# Mutating a nanobody against an Hpt domain-containing protein

The target was an Hpt domain-containing protein from Roseobacteraceae, and the binder was a nanobody of 126 residues. Every structure and binding outcome described here was computed, and none was measured.

Target sequence: MSDDASQISFLDPHVTDRYRHLAGFLSIEAAALHELLVACECYEAGQAVVRLIERVTCDIRDLPAMRADLDLVLRNLAEVGAGALDRAWTNGSAPADLDAAVRFYGARLGDLSARL

Starting design: QVQLVESGGGLVQAGDSLRLSCAASGRTSSLYGMAWFRQAPGKEREFVAAIGLFLGFTYYADSVRGRFTISKDNAKNTVNLRMNSLKSEDTAIYYCAAITHFANINSKHQYDYDYWGQGTQVTVSS

Co-folded model of the target and the binder:
């Protein structure tokens, strides 16, 4: 438990459950999500992923900071999905179906972070 | 605790192709990305290509784009560099490198890489 504001939020069993699922998702997918964001030149969102996995690994439940980082990641994924991506891999080649990866991470992360 | 071993270097003529391999051993589950750098005599070590080990995004220096292809074989813990249309300017020692912190994945900056091989010589004669 990090502080009183975070403690109050974790009195709600739905918040605790969503945090656990989010932490589980990040423990498996953070490196791939980071690779995607770097490939899209979304470097600040990539750093937000680094902060997110660090917090869940150390069980630092600073929900306001986590919400800010999640919003940054989700906003960047939405902008990429809206066709803002035009030079994300100018120095290389993207794996097949980049759009599917953006949609997958956007939808899963958005759902897992809702009402957190 | 990771060891990287390059192979496939040699002497070739301009226009030829060559395939370099980098085998990783040890605690390879800690690796997030791998790259090739090269160093010609009297020059600084320069980035050639990188690949992310999760999604497989690739990155190339401008000087090799379109001629070189980096790829990975996760089953063998190897990364390969297929070099086509070789030029005398490609003559260098080629080094395999790996990153253990995903925040530095696909970096073109040599000091972000945690492990290095001993290098393999590629010489392109005209």
């Amino acid at each position: 438990m990090s502080d009183d504001a975070s403690q109050i939020s974790f009195l709600d069993p739905h918040v605790t459950d969503r945090y656990r699922h989010l932490a589980g998702f990040l423990s498996i997918e953070a490196a791939a999500l980071h690779e995607l964001l770097v490939a899209c030149e979304c470097y600040e969102a990539g750093q937000a992923v680094v902060r997110l996995i660090e917090r869940v690994t150390c069980d630092i439940r600073d929900l306001p900071a986590m919400r800010a980082d999640l919003d940054l990641v989700l906003r960047n994924l939405a902008e990429v999905g809206a066709g803002a991506l035009d030079r994300a891999w100018t120095n290389g080649s993207a794996p097949a179906d980049l759009d599917a990866a953006v949609r997958f991470y956007g939808a899963r992360l958005g759902d897992l972070s809702a009402r957190l | 605790q990771v060891q990287l071993v390059e192979s496939g270097g040699g002497l070739v003529q301009a226009g030829d192709s060559l395939r370099l391999s980098c085998a990783a051993s040890g605690r390879t589950s800690s690796l997030y990305g791998m790259a090739w750098f090269r160093q010609a005599p009297g020059k600084e070590r320069e980035f050639v290509a990188a690949i992310g080990l999760f999604l497989g995004f690739t990155y190339y220096a401008d000087s090799v784009r379109g001629r070189f292809t980096i790829s990975k074989d996760n089953a063998k813990n190897t990364v390969n560099l297929r070099m086509n249309s070789l030029k005398s300017e490609d003559t260098a020692i080629y080094y395999c490198a790996a990153i253990t912190h995903f925040a530095n994945i696909n970096s073109k900056h040599q000091y972000d890489y945690d492990y290095w091989g001993q290098g393999t010589q590629v010489t392109v004669s005209s």

Residues are numbered sequentially along each chain, without an antibody numbering scheme.

The starting design lay against a helical stretch of the target, with the backbone of CDR2 residues 54 to 57 hydrogen-bonded to the target's Glu35. Tyr32 of CDR1 and Phe102 of CDR3 met the same helix around Ala31. The binder's Thr58, Tyr60 and Arg65 reached a target loop running through Asn91 and Ser93. This was the first working design, the best so far, on which mutations were made and against which they were judged.

## Serine in place of Phe57

The binder's Phe57 rested against the target's Glu35, Leu36, Ala39, Ala94, Pro95 and Leu98. Serine here improved predicted binding and was carried forward. It gave up most of that packing but added a hydrogen bond to Glu35, while the binder's Tyr32 formed hydrogen bonds to the target's His34 and the backbone of Glu35. These polar gains may have outweighed the loss of the ring.

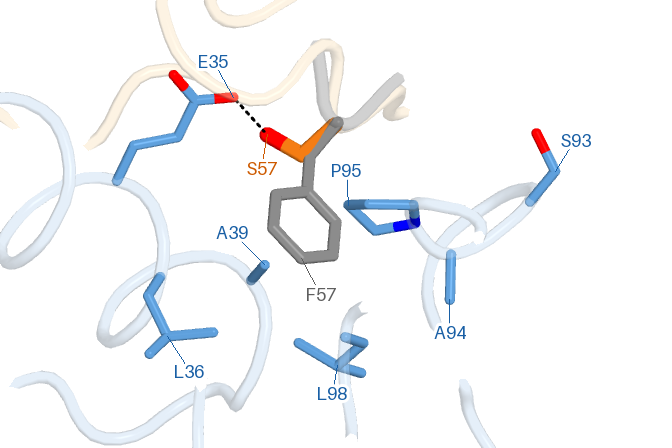
Serine in place of Phe57 near the target's Glu35, Leu36 and Leu98, with the old side chain gray, the new one orange and target residues blue. Dashes in these pictures mark polar contacts in a single prediction; a bond that most other predictions lack is treated as absent in the text.

## Glycine in place of Ser57

Ser57 met the target's Glu35 with both backbone and side chain. The glycine design was a poorer predicted binder, so serine stayed. Only the backbone bond remained, and the binder's Tyr59 left the target's Val38 and Ala39. Losing the hydroxyl and loosening the loop probably both cost something.

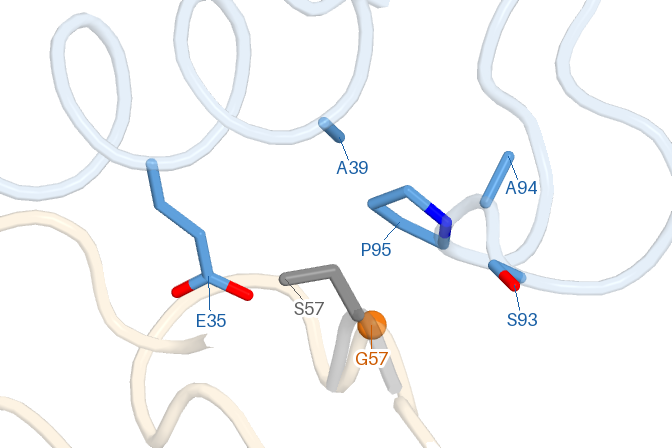
Glycine in place of Ser57, with the target's Glu35, Ala39 and Ser93.

## Methionine in place of Leu55, leucine in place of Asn106

Leu55 lay against the target's Ala32, Glu35 and Leu36, while Asn106 only grazed Val38 and Tyr43. The pair was predicted to be very harmful and was dropped. Met55 traded Ala32 and Leu36 for Pro95, Leu106 made little contact, and the binder's Tyr32 lost its new hydrogen bonds. That may explain the decline, although neither mutation can be blamed separately.

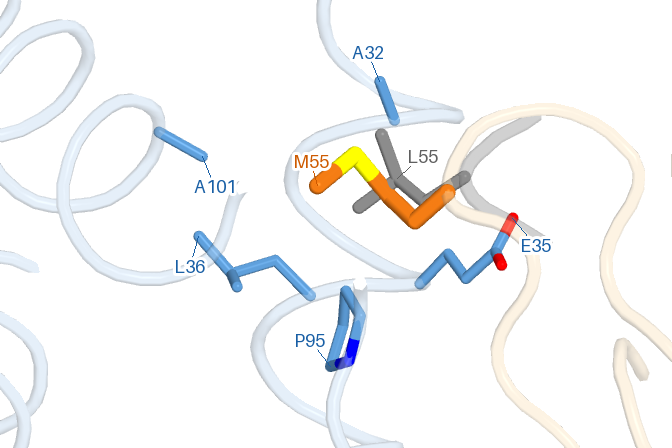
Methionine in place of Leu55, with the target's Ala32, Glu35, Leu36 and Pro95.

## Methionine in place of Phe102, tryptophan in place of Ile105

In CDR3, Phe102 touched the target's Ala30, Ala31, His34 and Ile53, and Ile105 touched Glu35. This was a better predicted binder and became the working design. Met102 occupied much the same patch, reaching Val50 instead of Ile53. Trp105 spread over Glu35, Val38 and Ala39 and hydrogen-bonded to the Glu35 backbone. An indole offers both a broad nonpolar face and a hydrogen bond donor, which plausibly suits this helix surface, but the credit belongs to the pair.

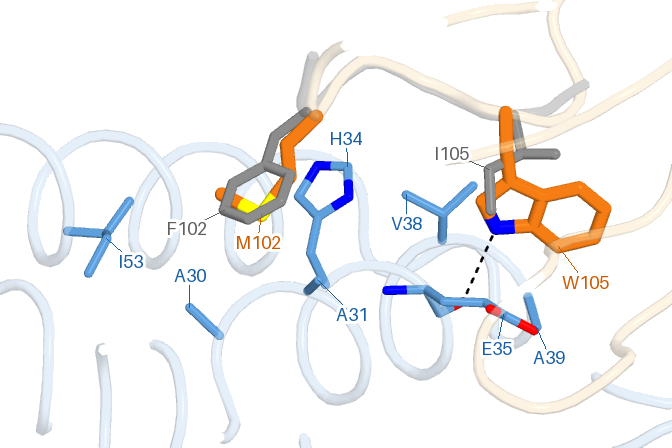
Methionine in place of Phe102 and tryptophan in place of Ile105, with the target's Ala31, His34, Glu35 and Val38.

## Leucine in place of Gly52, asparagine in place of Gly56

Gly52 sat at the edge of contact with the target's Glu35, and Gly56 bonded to it through the backbone. Predicted binding was sharply reduced, and both glycines were kept. The complex could not be modelled reliably, so no new contacts can be described. Added side chains may have crowded or reshaped the loop around Glu35.

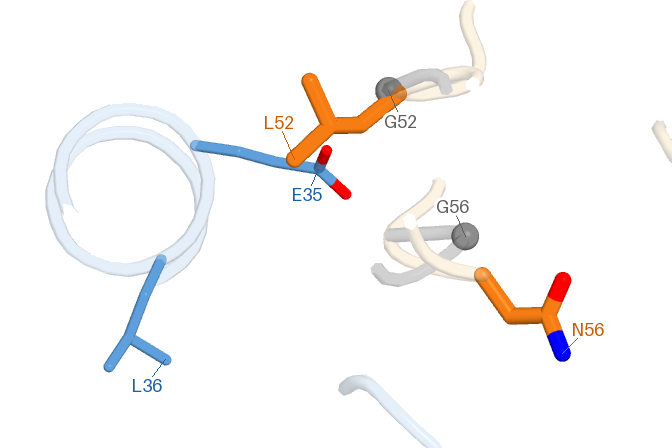
Leucine in place of Gly52 and asparagine in place of Gly56, laid onto the earlier design's pose beside the target's Glu35 and Leu36.

## Histidine in place of Leu53

In the working design, Leu53 also made a backbone hydrogen bond to the target's Glu35. Histidine was predicted to be harmless but brought no clear gain, so leucine stayed. The bond survived, as one might expect when the backbone does the work.

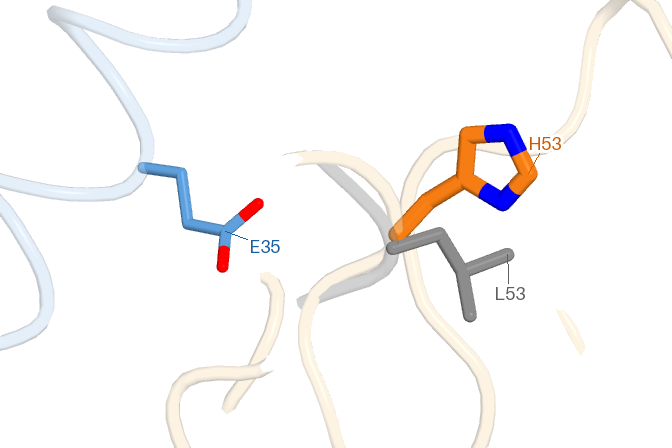
Histidine in place of Leu53, beside the target's Glu35.

## Isoleucine in place of Phe54, glutamate in place of Ser57

Phe54 covered the target's Ala31 and Ala32, and the Ser57 side chain bonded to Glu35. Together the mutations were predicted to impair binding severely, and neither was kept. Ile54 retained the alanine contacts, but Glu57 lost the side-chain bond, the binder shifted, and its Tyr32 let go of His34 and Glu35. Repulsion between the two glutamates is a plausible cause, though it was not tested alone.

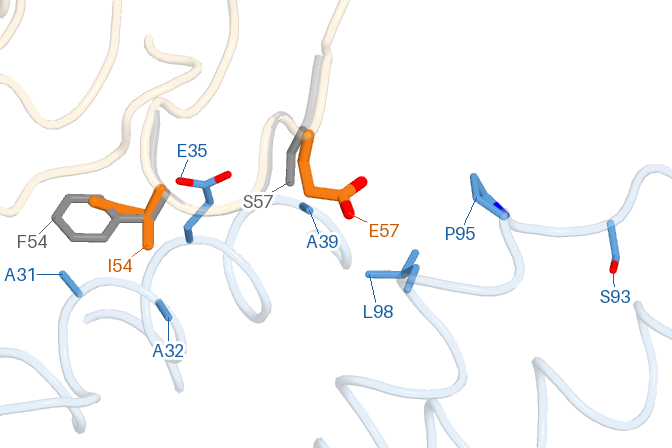
Isoleucine in place of Phe54 and glutamate in place of Ser57, with the target's Ala31, Ala32, Glu35 and Ala39.

## Phenylalanine in place of Ser57, lysine in place of Asn106

Ser57 contacted only the target's Glu35, and Asn106 still skimmed Val38 and Tyr43. The combination was predicted to be helpful and became the working design. The restored ring lay against Glu35, Leu36 and Ala39 and also reached Ser93, Asp97, Leu98 and Ala101. Lys106 leaned on Val38 and formed a salt bridge with Glu41, a natural fit for a long hydrocarbon chain with a positive tip.

Serine had earlier beaten phenylalanine at position 57. Either the ring fitted better alongside the altered CDR3, or the lysine supplied the gain.

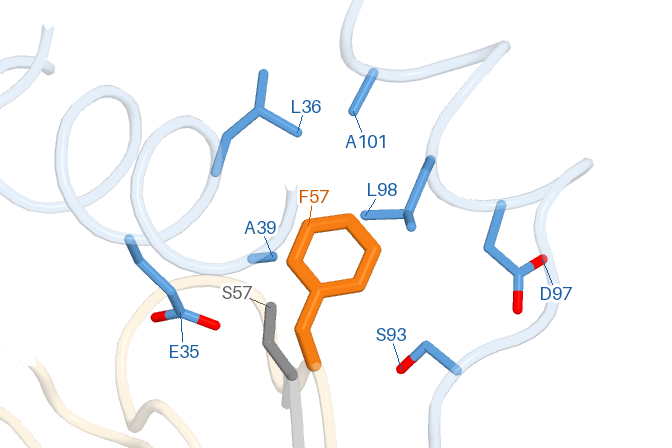
Phenylalanine in place of Ser57, with the target's Leu36, Ala39, Leu98 and Ala101.

## Serine in place of Gly56, glutamine in place of Asn104

Gly56 bonded to the target's Glu35 through its backbone, while Asn104 brushed Val38 and Tyr43. Predicted binding was reduced, and the design was set aside. Ser56 kept the bond, and Gln104 made no lasting contact. Such small differences do not explain the result.

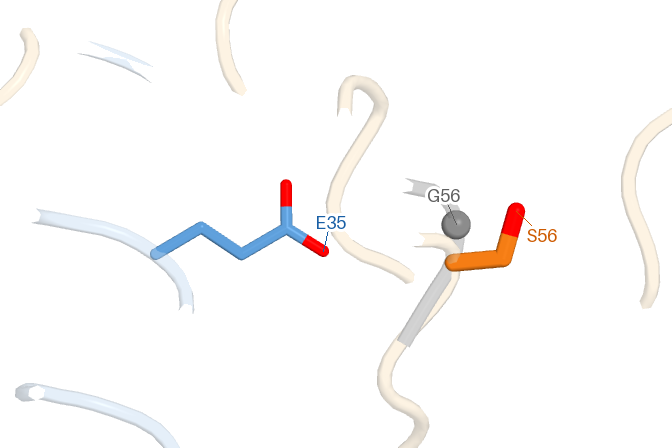
Serine in place of Gly56, beside the target's Glu35.

## Tyrosine in place of Phe54, isoleucine in place of Leu55

Phe54 touched the target's Ala31 and Ala32, Leu55 touched Ala32 and Glu35, and both backbones bonded to Glu35. Predicted binding was essentially unchanged, as was the working design. These similar side chains preserved the local contacts. The binder's Thr58 and Tyr60 lost hydrogen bonds to the target's Ser93 and Asn91, apparently at little net cost.

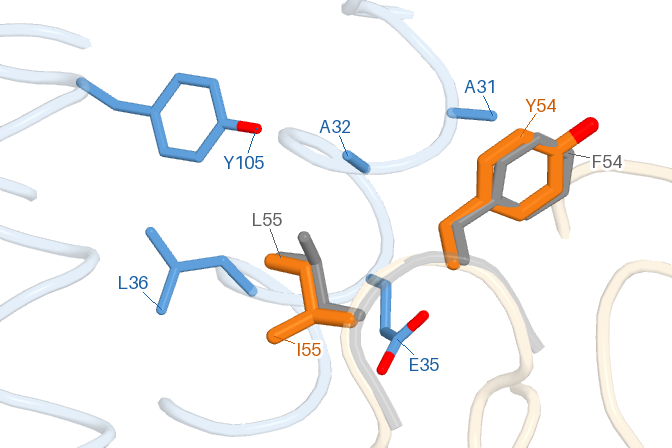
Tyrosine in place of Phe54 and isoleucine in place of Leu55, with the target's Ala31, Ala32 and Glu35.

## Asparagine in place of Tyr32, threonine in place of Lys106

Tyr32 touched the target's Ala31 and bonded to His34 and Glu35, while Lys106 engaged Val38 and Glu41. This was a much poorer predicted binder and was discarded. Both replacements made only glancing contact, probably because they were too short to reach.

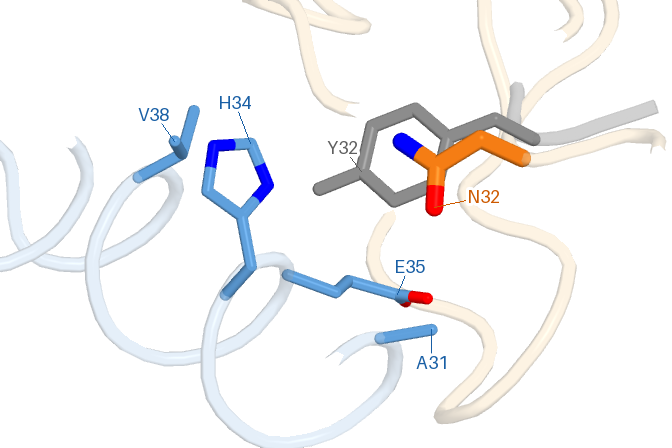
Asparagine in place of Tyr32, with the target's Ala31, His34 and Glu35.

## Methionine in place of Asn104, leucine in place of Lys106

Asn104 lay just within reach of the target's Val38 and Tyr43, and Lys106 paired with Glu41. The mutations were predicted to impair binding greatly and were not retained. Neither new side chain held a contact, and the binder's Leu53 and Trp105 lost hydrogen bonds to Glu35. Nonpolar residues at this edge seem to have unsettled the center too.

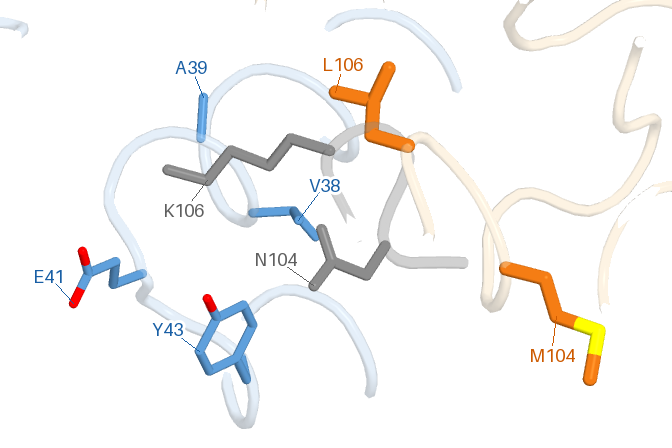
Methionine in place of Asn104 and leucine in place of Lys106, with the target's Val38, Glu41 and Tyr43.

## Tyrosine in place of Phe57, methionine in place of Asn104

Phe57 spanned the target's surface from Leu36 to Ala101, whereas Asn104 remained peripheral. Predicted binding fell steeply, so the working design stood. Tyr57 lost Ser93, Asp97, Leu98 and Ala101 and touched Pro95 instead, while Met104 met Tyr43. The hydroxyl may fit poorly in this largely nonpolar site, but Met104 could equally be responsible.

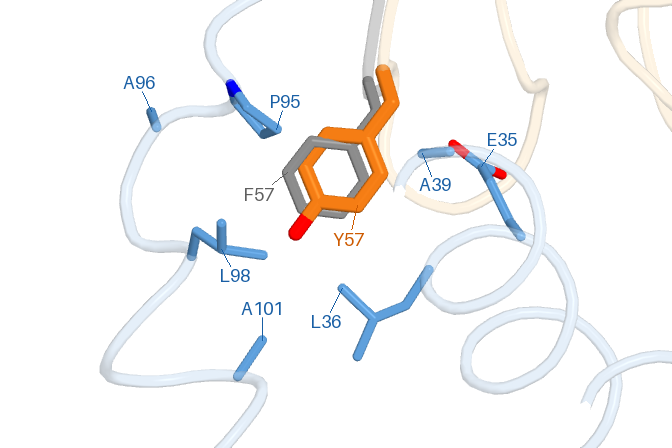
Tyrosine in place of Phe57, with the target's Leu36, Ala39, Pro95 and Leu98.

## Glycine in place of Asn104

Asn104 had only faint contact with the target's Val38 and Tyr43. Glycine alone was predicted to be very harmful and was rejected. It made no stable contact, and the binder's Tyr32 lost its hold on His34 and Glu35. Asn104 may therefore help shape CDR3 and position its neighbors, despite touching so little of the target.

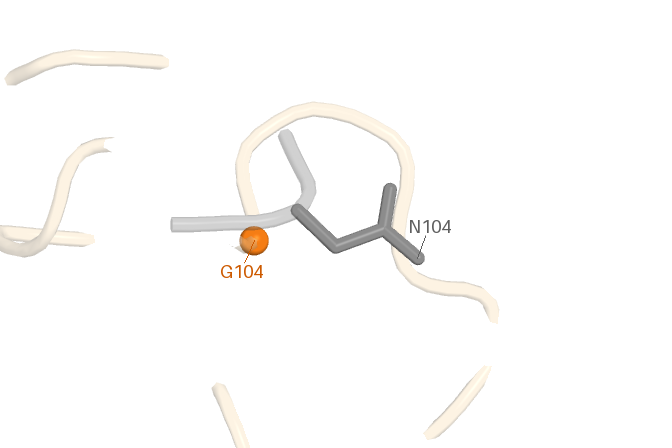
Glycine in place of Asn104, with the old binder laid onto the new pose and no target residue close enough to draw.

## Asparagine in place of Tyr59

Tyr59 now rested against the target's Asn91. The mutation left predicted binding about the same and was not adopted. Asn59 only brushed Asn91 and Gly92, suggesting that the ring had contributed little.

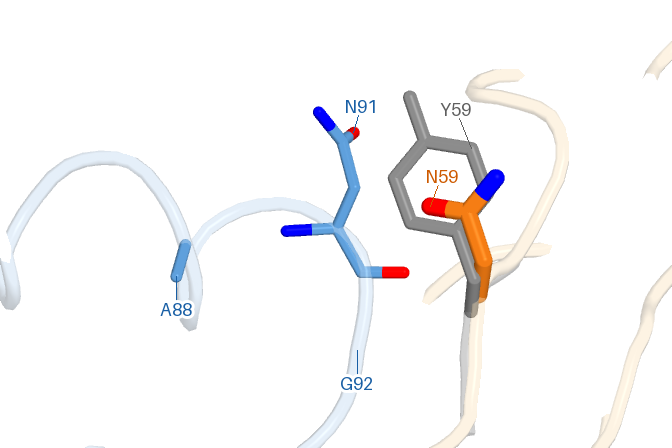
Asparagine in place of Tyr59, with the target's Ala88, Asn91 and Gly92.

## Serine in place of Lys106

Lys106 lay along the target's Val38 and reached Glu41. Serine was predicted to impair binding, so lysine remained. The short side chain lost the salt bridge and scarcely met Val38. Because this mutation stood alone, it shows that lysine contributed to the prediction, probably through its reach, its charge or both.

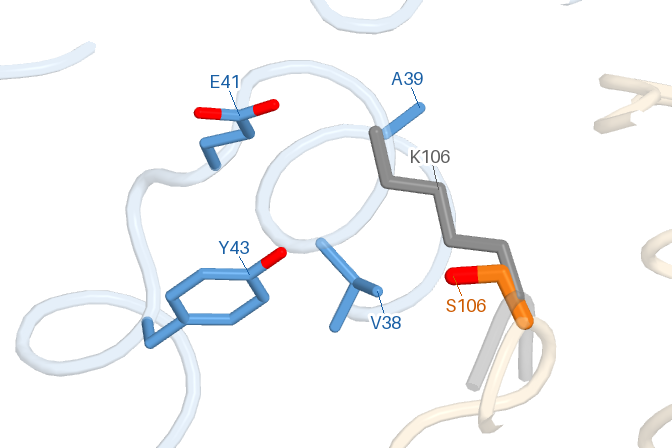
Serine in place of Lys106, with the target's Val38, Glu41 and Tyr43.

## Methionine in place of Leu53, aspartate in place of Asn104

Leu53 bonded to the target's Glu35 by its backbone, and Asn104 grazed Val38 and Tyr43. The pair was predicted to be harmless, without displacing the working design. Both replacements kept those contacts, and aspartate's resemblance to asparagine may have preserved the loop. The binder's Lys106 exchanged its salt bridge for a hydrogen bond to the target's Tyr43, so that particular pairing appears replaceable.

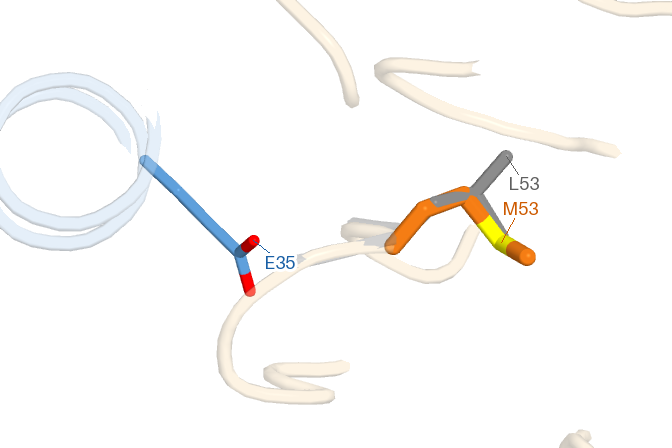
Methionine in place of Leu53, beside the target's Glu35.

## The final design

The best design carried Met102, Trp105 and Lys106, with position 57 returned to its original phenylalanine. It was a far better predicted binder than the start, and its interface was modelled with confidence.

Final sequence: QVQLVESGGGLVQAGDSLRLSCAASGRTSSLYGMAWFRQAPGKEREFVAAIGLFLGFTYYADSVRGRFTISKDNAKNTVNLRMNSLKSEDTAIYYCAAITHMANWKSKHQYDYDYWGQGTQVTVSS

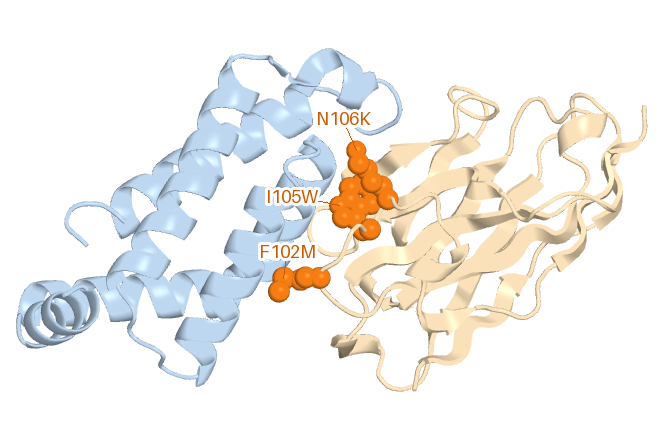
The final complex, with the target pale blue, the binder pale orange and side chains that differ from the start as orange spheres.

## What this target wants from a binder

The predictions favor a CDR2 loop whose backbone, from positions 53 to 57, surrounds the target's Glu35, with glycines retained at 52 and 56. Aromatic and aliphatic side chains at 54 and 55 cover the target's Ala31 and Ala32. Position 57 suited serine or phenylalanine, depending on its companions. The binder's Tyr32 appears central, since every design that lost its bonds to His34 and Glu35 was a much poorer predicted binder.

In CDR3, the predictions favor methionine at 102 together with tryptophan at 105, asparagine or possibly aspartate at 104, and lysine at 106 reaching across the target's Val38 to a polar partner. Positions 53 and 59 tolerated the substitutions tried.

The predictions argue against glycine at 57 or 104 and serine at 106. On weaker evidence from paired mutations, they also disfavor glutamate or tyrosine at 57, longer side chains at 104, leucine or threonine at 106, and a short residue at 32.